# Designing a nanobody against an Avibacterium muconolactone isomerase domain protein

A phenylalanine, set just after a proline in a loop between a helix and a strand, is the landmark of this site. It belongs to a muconolactone isomerase domain-containing protein from Avibacterium, of which the sequence here may be a single domain. The binder is a nanobody, numbered sequentially rather than by an antibody scheme.

Target: MSYFKLTRRLPIFSDVSLVIIDRIAKSEAQAKAYQQTRWRKAGEILTVAPMPERGFAVLIRGELGGFGKTWLYAVTQTEREAQKIAHHTAKAFPFLGVEIMPLNDMRLNSYFLTNETEGDK

Starting nanobody: EVQLVESGGGLVQAGGSLRLSCAASGSTSSIIAMRWYRQAPGKQRELVASINNFGFTAYVDSVKGRFTISRDNAENTLYLQMNSLKPEDTAVYYCWDFRSFSTDEDYWGQGTQVTVSS

Modelled complex:
Amino acid sequence: MSYFKLTRRLPIFSDVSLVIIDRIAKSEAQAKAYQQTRWRKAGEILTVAPMPERGFAVLIRGELGGFGKTWLYAVTQTEREAQKIAHHTAKAFPFLGVEIMPLNDMRLNSYFLTNETEGDK
Amino acid sequence: EVQLVESGGGLVQAGGSLRLSCAASGSTSSIIAMRWYRQAPGKQRELVASINNFGFTAYVDSVKGRFTISRDNAENTLYLQMNSLKPEDTAVYYCWDFRSFSTDEDYWGQGTQVTVSS
Repeated sequence: MSYFKLTRRLPIFSDVSLVIIDRIAKSEAQAKAYQQTRWRKAGEILTVAPMPERGFAVLIRGELGGFGKTWLYAVTQTEREAQKIAHHTAKAFPFLGVEIMPLNDMRLNSYFLTNETEGDK
Repeated sequence: EVQLVESGGGLVQAGGSLRLSCAASGSTSSIIAMRWYRQAPGKQRELVASINNFGFTAYVDSVKGRFTISRDNAENTLYLQMNSLKPEDTAVYYCWDFRSFSTDEDYWGQGTQVTVSS
């Protein structure tokens, strides 16, 4: 059984972008419904792919347009995998902070689609 | 309360050097990025240098090779070594950090003036 990530392109600098996880869905049907809603309402292109239900999240923190923001970058099965991604990301983008936390950390709850918030923008 | 306190600014002749310091207080183990910004009169604040929690650094092109950002792991102090100073480097320099708390907070210092005379 897997969760599903909805990813999108995030411009970091004028000619540099990253693929980030916009939301996590607990079913493929939920992910595809959200994907269609975002395209229909805002023309936003999201990609749906499976992801682990347990593991570690890699977050990036930066400033975009004068706005400090945190983005979910990756989810891995092991902490060692997350550490490799975090190290490479921090090296490639020294202006960004990078943090790892367990996927079940409460600070990640806002990334999960729920019946109450899915389809709302 | 979290505070960032800059020091080390002053008046220096072109070609000279200064070392800025920023002392961080509070729970500093959660700091994931630190930066120096500067703002000249009548201009927008600009990023000068950044160091992340993995120790990787980056600089705006105009200061590369002249400025070095570093962080003291024991004293929770951010430094900016500024060499080969130019009149164009004249600005108020601000320390900034970002901390991974439940609220994802960033903090600013009050600034320190650097004036480079020709």

All structures here are computed, as is every verdict on whether a swap helps, harms or preserves binding; nothing is measured. Each candidate makes one swap in the reference, the best design so far. The first reference is the starting nanobody, which the model cannot place on the target with confidence.

Candidate 1. Arg35Asn, in CDR1, is predicted to be advantageous and becomes the reference. The nanobody now has a credible pose, although Asn35 itself makes no lasting contact with the target. The gain may come from removing a long, charged side chain that hinders docking.

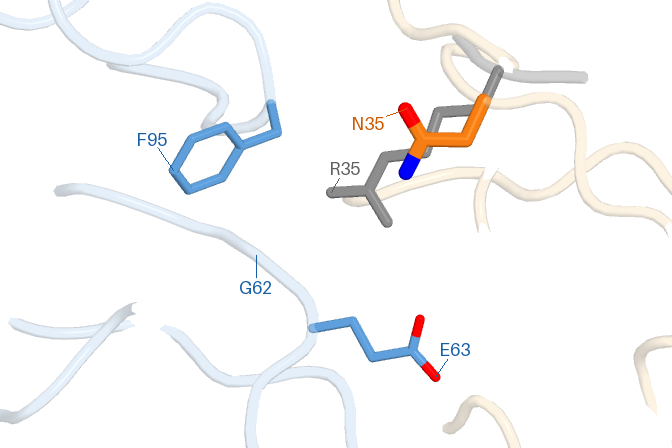
Arg35Asn near the target's Gly62, Glu63 and Phe95, with the old side chain gray, the new one orange and target residues blue. Here and below, any dashes link polar atoms that lie close in one sampled model; only those that persist from model to model count as bonds in the text.

Candidate 2. Phe54Leu, in CDR2, scores below the reference. Phe54 rests against Ala86, His87 and Ala90 of a target helix and Val98 of a strand, whereas the leucine version has no reliable pose. Leucine is also hydrophobic, so this patch seems to prefer the broad face of a ring.

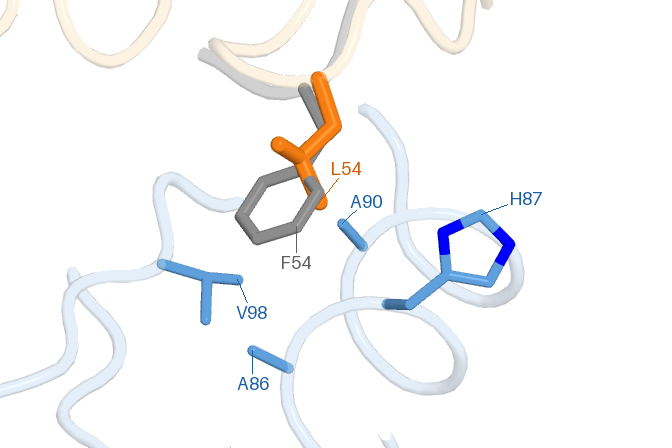
Phe54Leu with the target's Ala86, His87, Ala90 and Val98.

Candidate 3. With Asn53Asp in CDR2, the nanobody is much less likely to bind, by the model. Asn53 hydrogen-bonds to the backbone of the target's Val98, and the swap leaves the docking uncertain. Aspartate has nearly the same shape but is charged and cannot donate a hydrogen bond, probably a poor match for a backbone carbonyl.

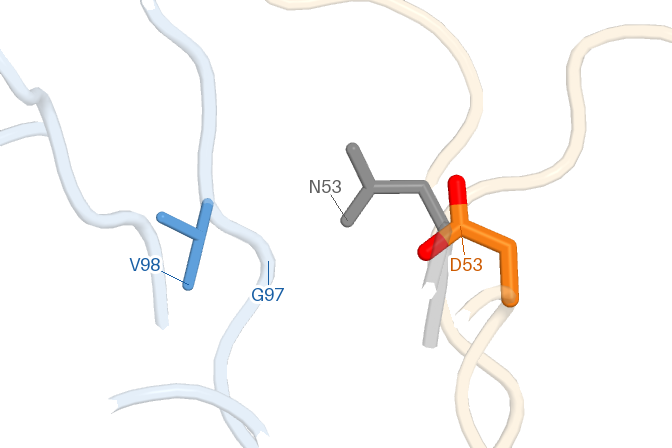
Asn53Asp beside the target's Gly97 and Val98.

Candidate 4. Asn52Met, also in CDR2, is predicted to be strongly deleterious. Asn52 lies against the target's Pro94 and hydrogen-bonds to the backbone at Ala90, Pro94 and Leu96. Methionine has no amide to sustain that network, which may be why no convincing complex emerges.

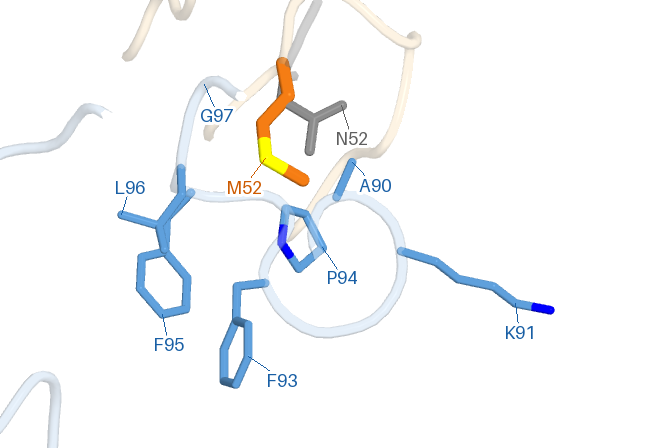
Asn52Met laid onto the earlier design's pose, among the target's Ala90, Lys91 and Phe93 through Gly97.

Candidate 5. Asn52His makes a far poorer predicted binder, with no dependable pose. Histidine can form hydrogen bonds, but its bulkier ring presumably cannot meet the target backbone where asparagine does. Polarity alone does not appear to be enough.

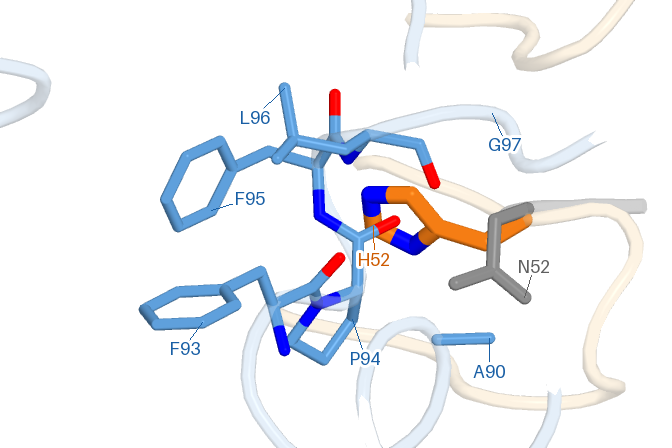
Asn52His overlaid on the earlier design's pose, with the target's Ala90 and Phe93 through Gly97.

Candidate 6. Ser50Arg, in CDR2, scores far below the reference. The small serine sits against the target's Phe95, while the arginine version cannot be placed reliably. A long, charged side chain probably crowds the space that ring occupies.

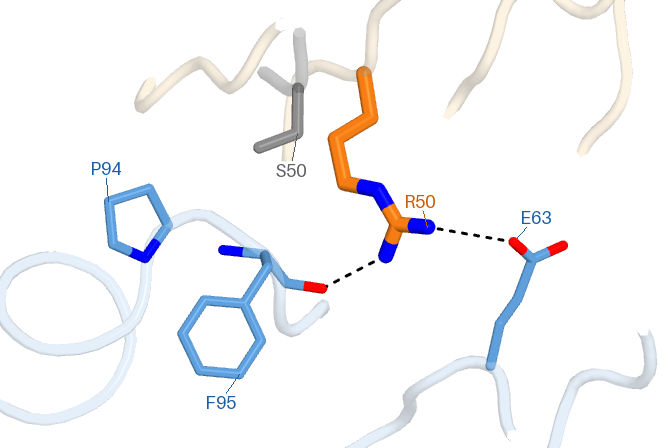
Ser50Arg near the target's Glu63, Pro94 and Phe95.

Candidate 7. Phe56Asp, in CDR2, is predicted to be severely damaging. The phenyl ring covers the target's His87, Ala90, Lys91 and Pro94, and without it the pose is in doubt. Aspartate might in principle pair with Lys91, but that prospect does not seem to repay the lost nonpolar surface.

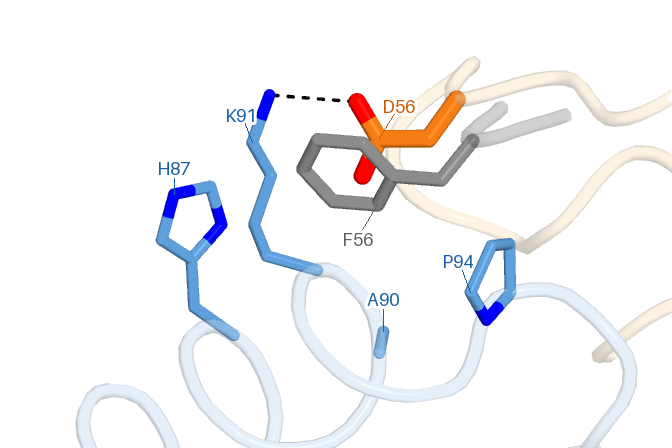
Phe56Asp against the target's His87, Ala90, Lys91 and Pro94.

Candidate 8. Asn52Glu leaves the nanobody much less likely to bind, by the model. Asparagine's bonds to the target backbone give way to an unresolved pose. Glutamate is longer and has no donor, so it would probably aim a negative charge at carbonyl oxygens.

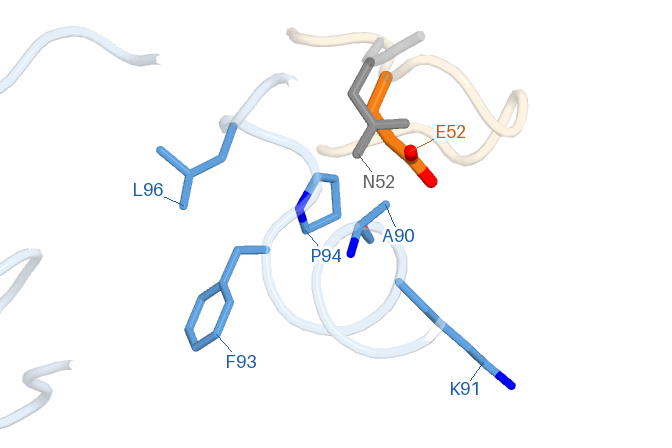
Asn52Glu set on the earlier design's pose, with the target's Ala90, Lys91, Phe93, Pro94 and Leu96.

Candidate 9. Phe101Trp, in CDR3, gives a poorer predicted binder. Phe101 has no consistent target contact at this stage, while Trp101 makes a hydrogen bond through its own backbone to the target's Arg61. The contacts do not explain the decline, a reminder that an extra bond need not mean a better design.

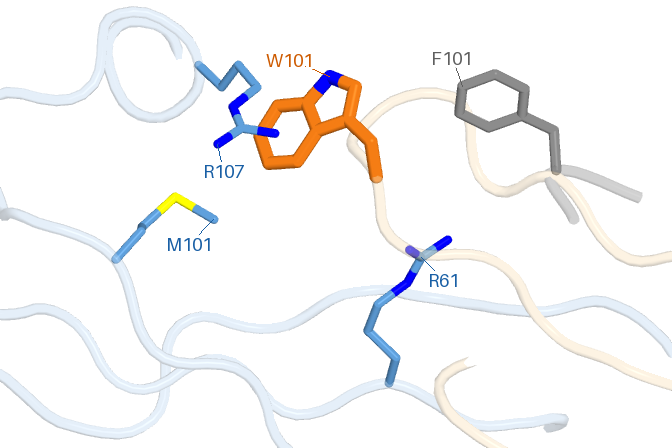
Phe101Trp, with the old binder laid onto the new pose, near the target's Arg61, Met101 and Arg107.

Candidate 10. Phe56Tyr is predicted to be beneficial and is carried forward. The ring still covers the target's His87, Ala90, Lys91 and Pro94, and the added hydroxyl hydrogen-bonds to His87. Elsewhere, the binder's Ile32 meets the target's Gly97, Leu47 reaches the target's Phe95, and Asn35 bonds to the backbone of that same phenylalanine. In exchange, the binder's Asn52 and Asn53 lose their bonds to the target backbone at Leu96 and Val98, respectively.

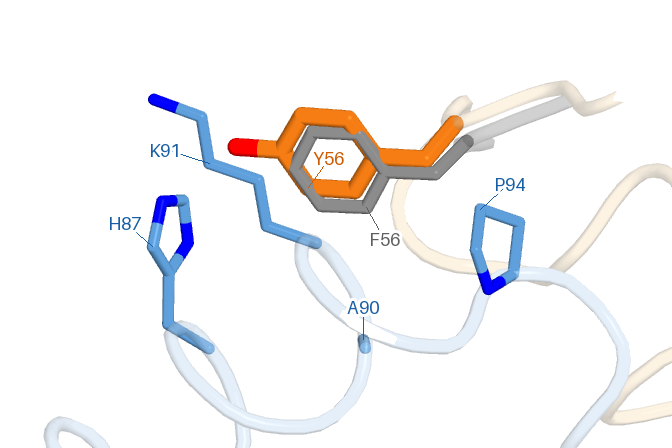
Phe56Tyr with the target's His87, Ala90, Lys91 and Pro94.

Candidate 11. Asn52Val scores far below the new reference. Asn52 still touches the target's Pro94 and bonds to the backbone of Ala90, whereas valine yields no trustworthy pose. Valine is compact, so the earlier losses here are unlikely to reflect length alone. The position seems to need both asparagine's size and its amide.

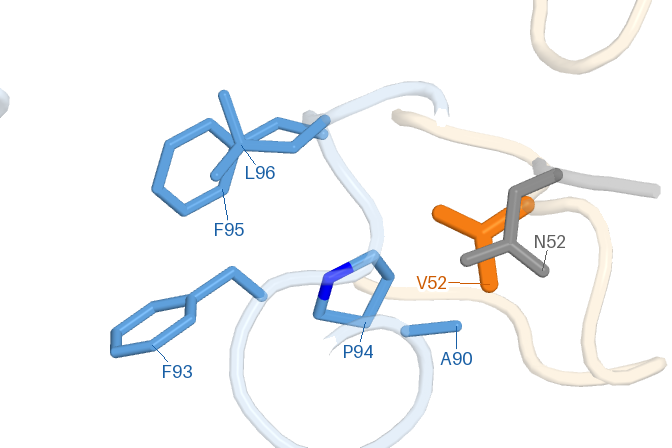
Asn52Val laid onto the earlier design's pose, beside the target's Ala90 and Phe93 through Leu96.

Candidate 12. Phe98His, in CDR3, is predicted to be strongly deleterious. Phe98 lies along the target strand at Arg61, Gly62 and Glu63. Histidine keeps the first two contacts and drops the third, and the binder's Ser100 loses its hydrogen bond to the target's Glu99. A smaller, more polar ring probably covers this stretch less well.

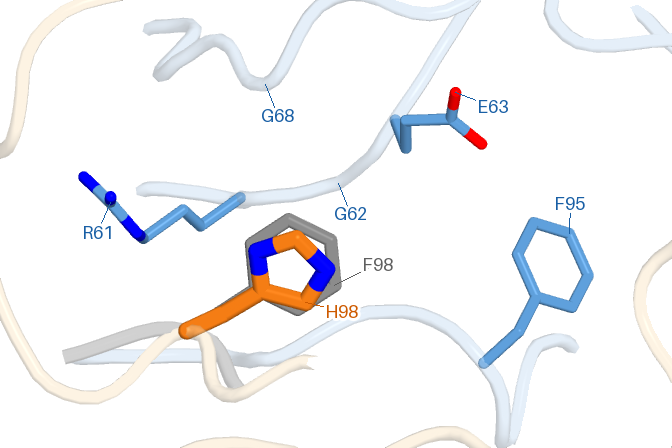
Phe98His with the target's Arg61, Gly62, Glu63, Gly68 and Phe95.

Candidate 13. Phe98Tyr also produces a far poorer predicted binder. Where phenylalanine fits along the target strand, tyrosine leaves the complex ill-defined. Its hydroxyl may find neither room nor a partner, and together with the histidine result this suggests a spot for a wholly nonpolar ring.

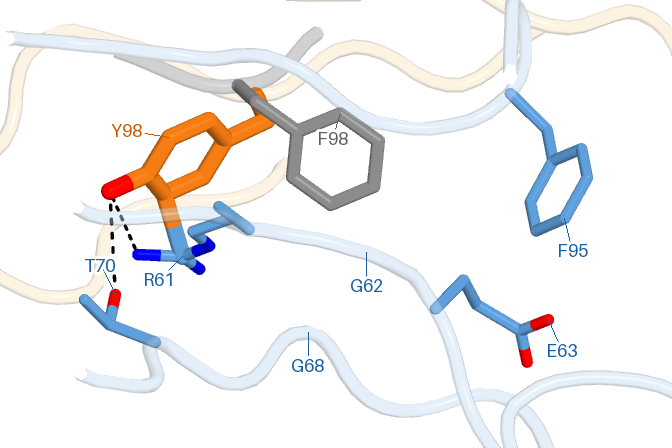
Phe98Tyr among the target's Arg61, Gly62, Glu63, Gly68, Thr70 and Phe95.

Candidate 14. Phe54Gly is predicted to be severely damaging. It removes the side chain that covers the target's Ala86, His87 and Ala90, and the model no longer settles on a pose. Extra backbone flexibility may add to the cost of the missing ring.

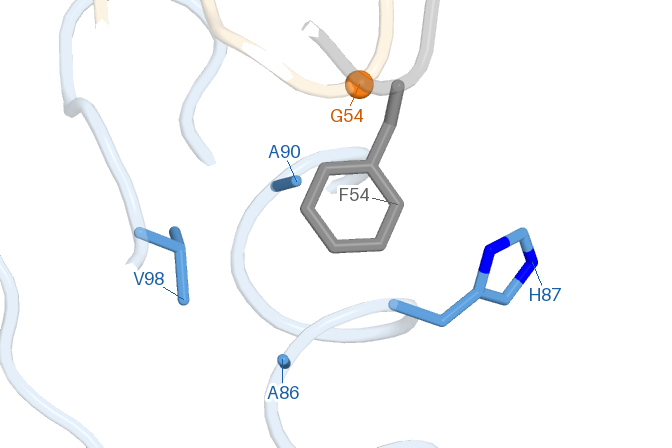
Phe54Gly near the target's Ala86, His87, Ala90 and Val98.

Candidate 15. After Asp104Phe in CDR3, binding is much less likely, by the model. Asp104 touches the target's Lys69, and the phenylalanine version has no secure placement. With the target's Arg61 also nearby, a small acidic residue plausibly suits these positive surroundings better than a bulky hydrophobe.

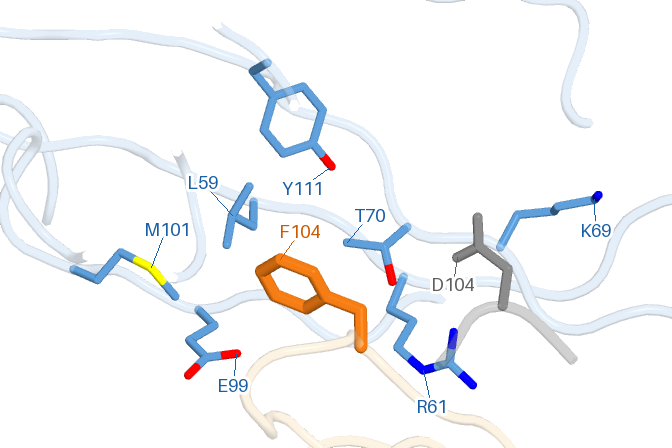
Asp104Phe on the earlier design's pose, with the target's Leu59, Arg61, Lys69, Thr70, Glu99, Met101 and Tyr111.

Candidate 16. Asn53Thr scores far below the reference. Asn53 now only grazes the target's Val98, and threonine makes no persistent contact. The binder's Ile32 also parts from the target's Gly97, and Ser100 loses its bond to the target's Glu99. So faint a direct contact hardly explains the drop, and asparagine may also help shape CDR2.

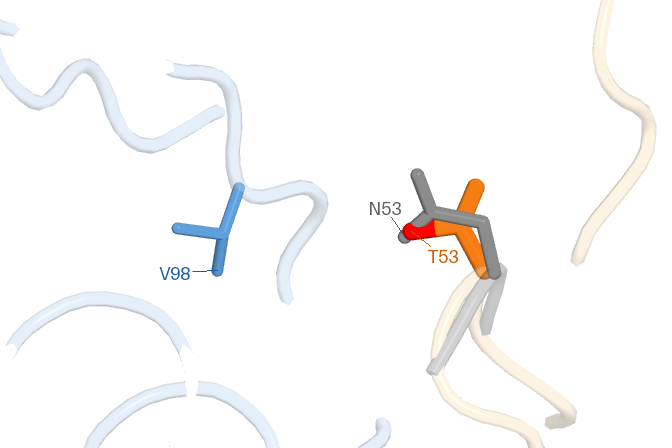
Asn53Thr beside the target's Val98.

Candidate 17. Phe54Tyr is a better predicted binder and takes over as the reference. The ring keeps its contacts with the target's Ala86, His87 and Ala90, with no bond evident for the hydroxyl. Next door, the binder's Asn52 and Asn53 regain their bonds to the target backbone at Leu96 and Val98. The benefit may therefore lie in how CDR2 is seated.

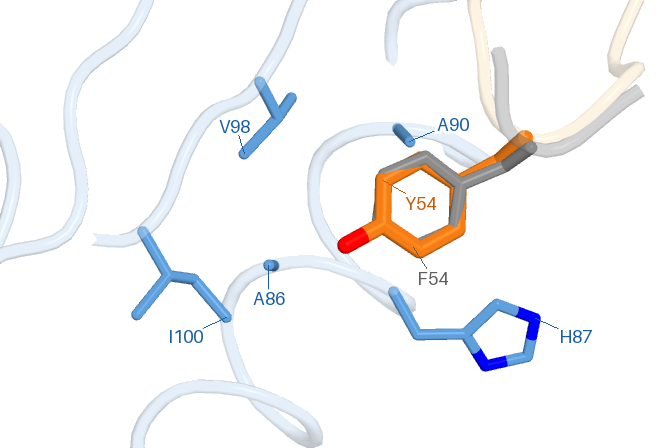
Phe54Tyr with the target's Ala86, His87, Ala90, Val98 and Ile100.

Candidate 18. Tyr56Phe, a return to the original residue, is predicted to be strongly deleterious. The ring touches the same four target residues, but the hydrogen bond to His87 is gone. Since only the hydroxyl differs, this is good evidence that the bond matters in the model.

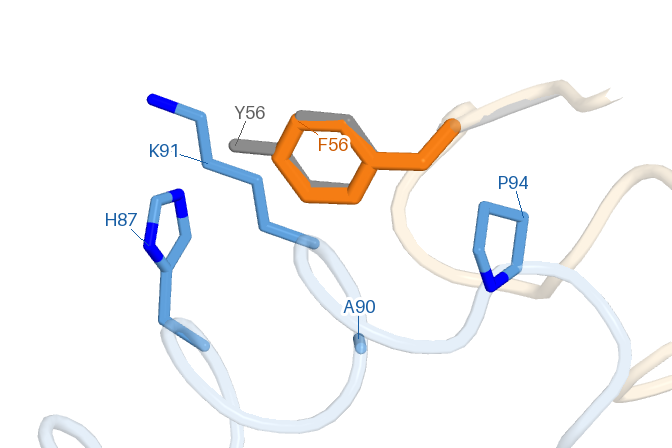
Tyr56Phe against the target's His87, Ala90, Lys91 and Pro94.

Candidate 19. Ala33Val, in CDR1, is predicted to be advantageous and is kept. Alanine only brushes the target's Phe95, Leu96 and Gly97, while valine sits firmly against all three, apparently filling a gap. The binder's Ile32 gains contact with the target's Glu99, and framework residues Tyr37 and Arg45 form a hydrogen bond and a salt bridge, respectively, with the target's Glu63. Some contacts lapse: the binder's Ser50 leaves the target's Pro94, and Trp96 leaves the target's Gly66 and Phe67.

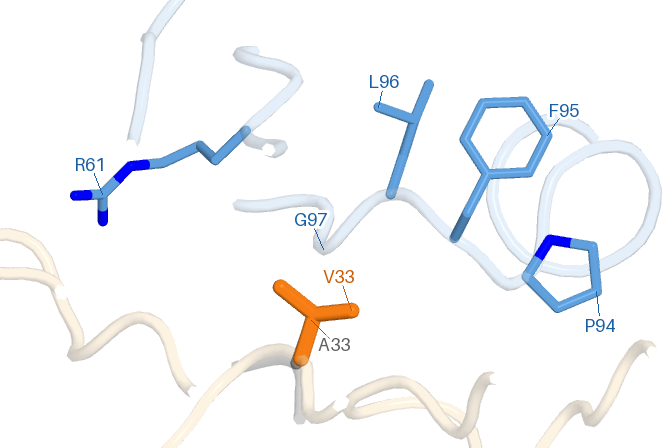
Ala33Val with the target's Arg61 and Pro94 through Gly97.

Candidate 19 is the best design overall, carrying Ala33Val, Arg35Asn, Phe54Tyr and Phe56Tyr. It scores far above the starting nanobody, and its interface is modelled with confidence.

Final nanobody: EVQLVESGGGLVQAGGSLRLSCAASGSTSSIIVMNWYRQAPGKQRELVASINNYGYTAYVDSVKGRFTISRDNAENTLYLQMNSLKPEDTAVYYCWDFRSFSTDEDYWGQGTQVTVSS

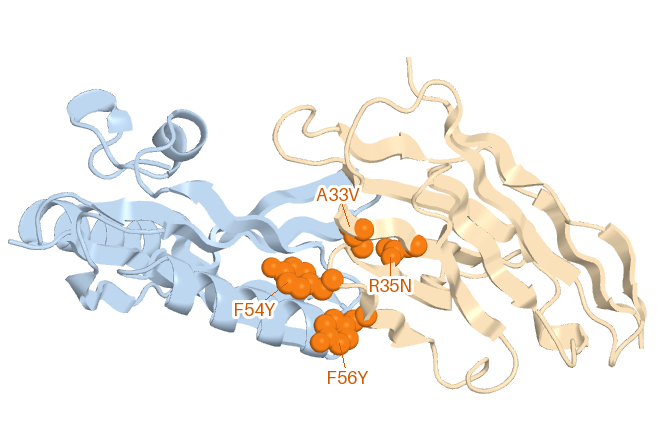
The final complex, with the target pale blue, the binder pale orange and the side chains that differ from the start as orange spheres.

What does this target want from a binder? Around its Phe95 loop, the predictions favor a close fit from modest side chains: valine at binder position 33 and serine at 50, supported by Leu47. They favor asparagine at 52 and 53, bonding to the target's backbone, and tyrosine at 54 and 56 over its helix, with the hydroxyl of 56 reaching the target's His87.

Along the target's Arg61 strand, they favor phenylalanine at binder positions 98 and 101 and aspartate at 104. In the final model, Phe101 nestles among the target's Leu59, Arg61, Glu99, Met101 and Arg107, and Asp104 forms a salt bridge with Arg61. The binder's Tyr37, Arg45, Trp96, Asp106 and Trp108 extend the interface, though no swap tests them.

The predictions argue against arginine at 35 or 50, every tested replacement of Asn52 or Asn53, and the loss of a ring at 54 or 56. They also disfavor a polar ring at 98, tryptophan at 101 and a bulky hydrophobe at 104.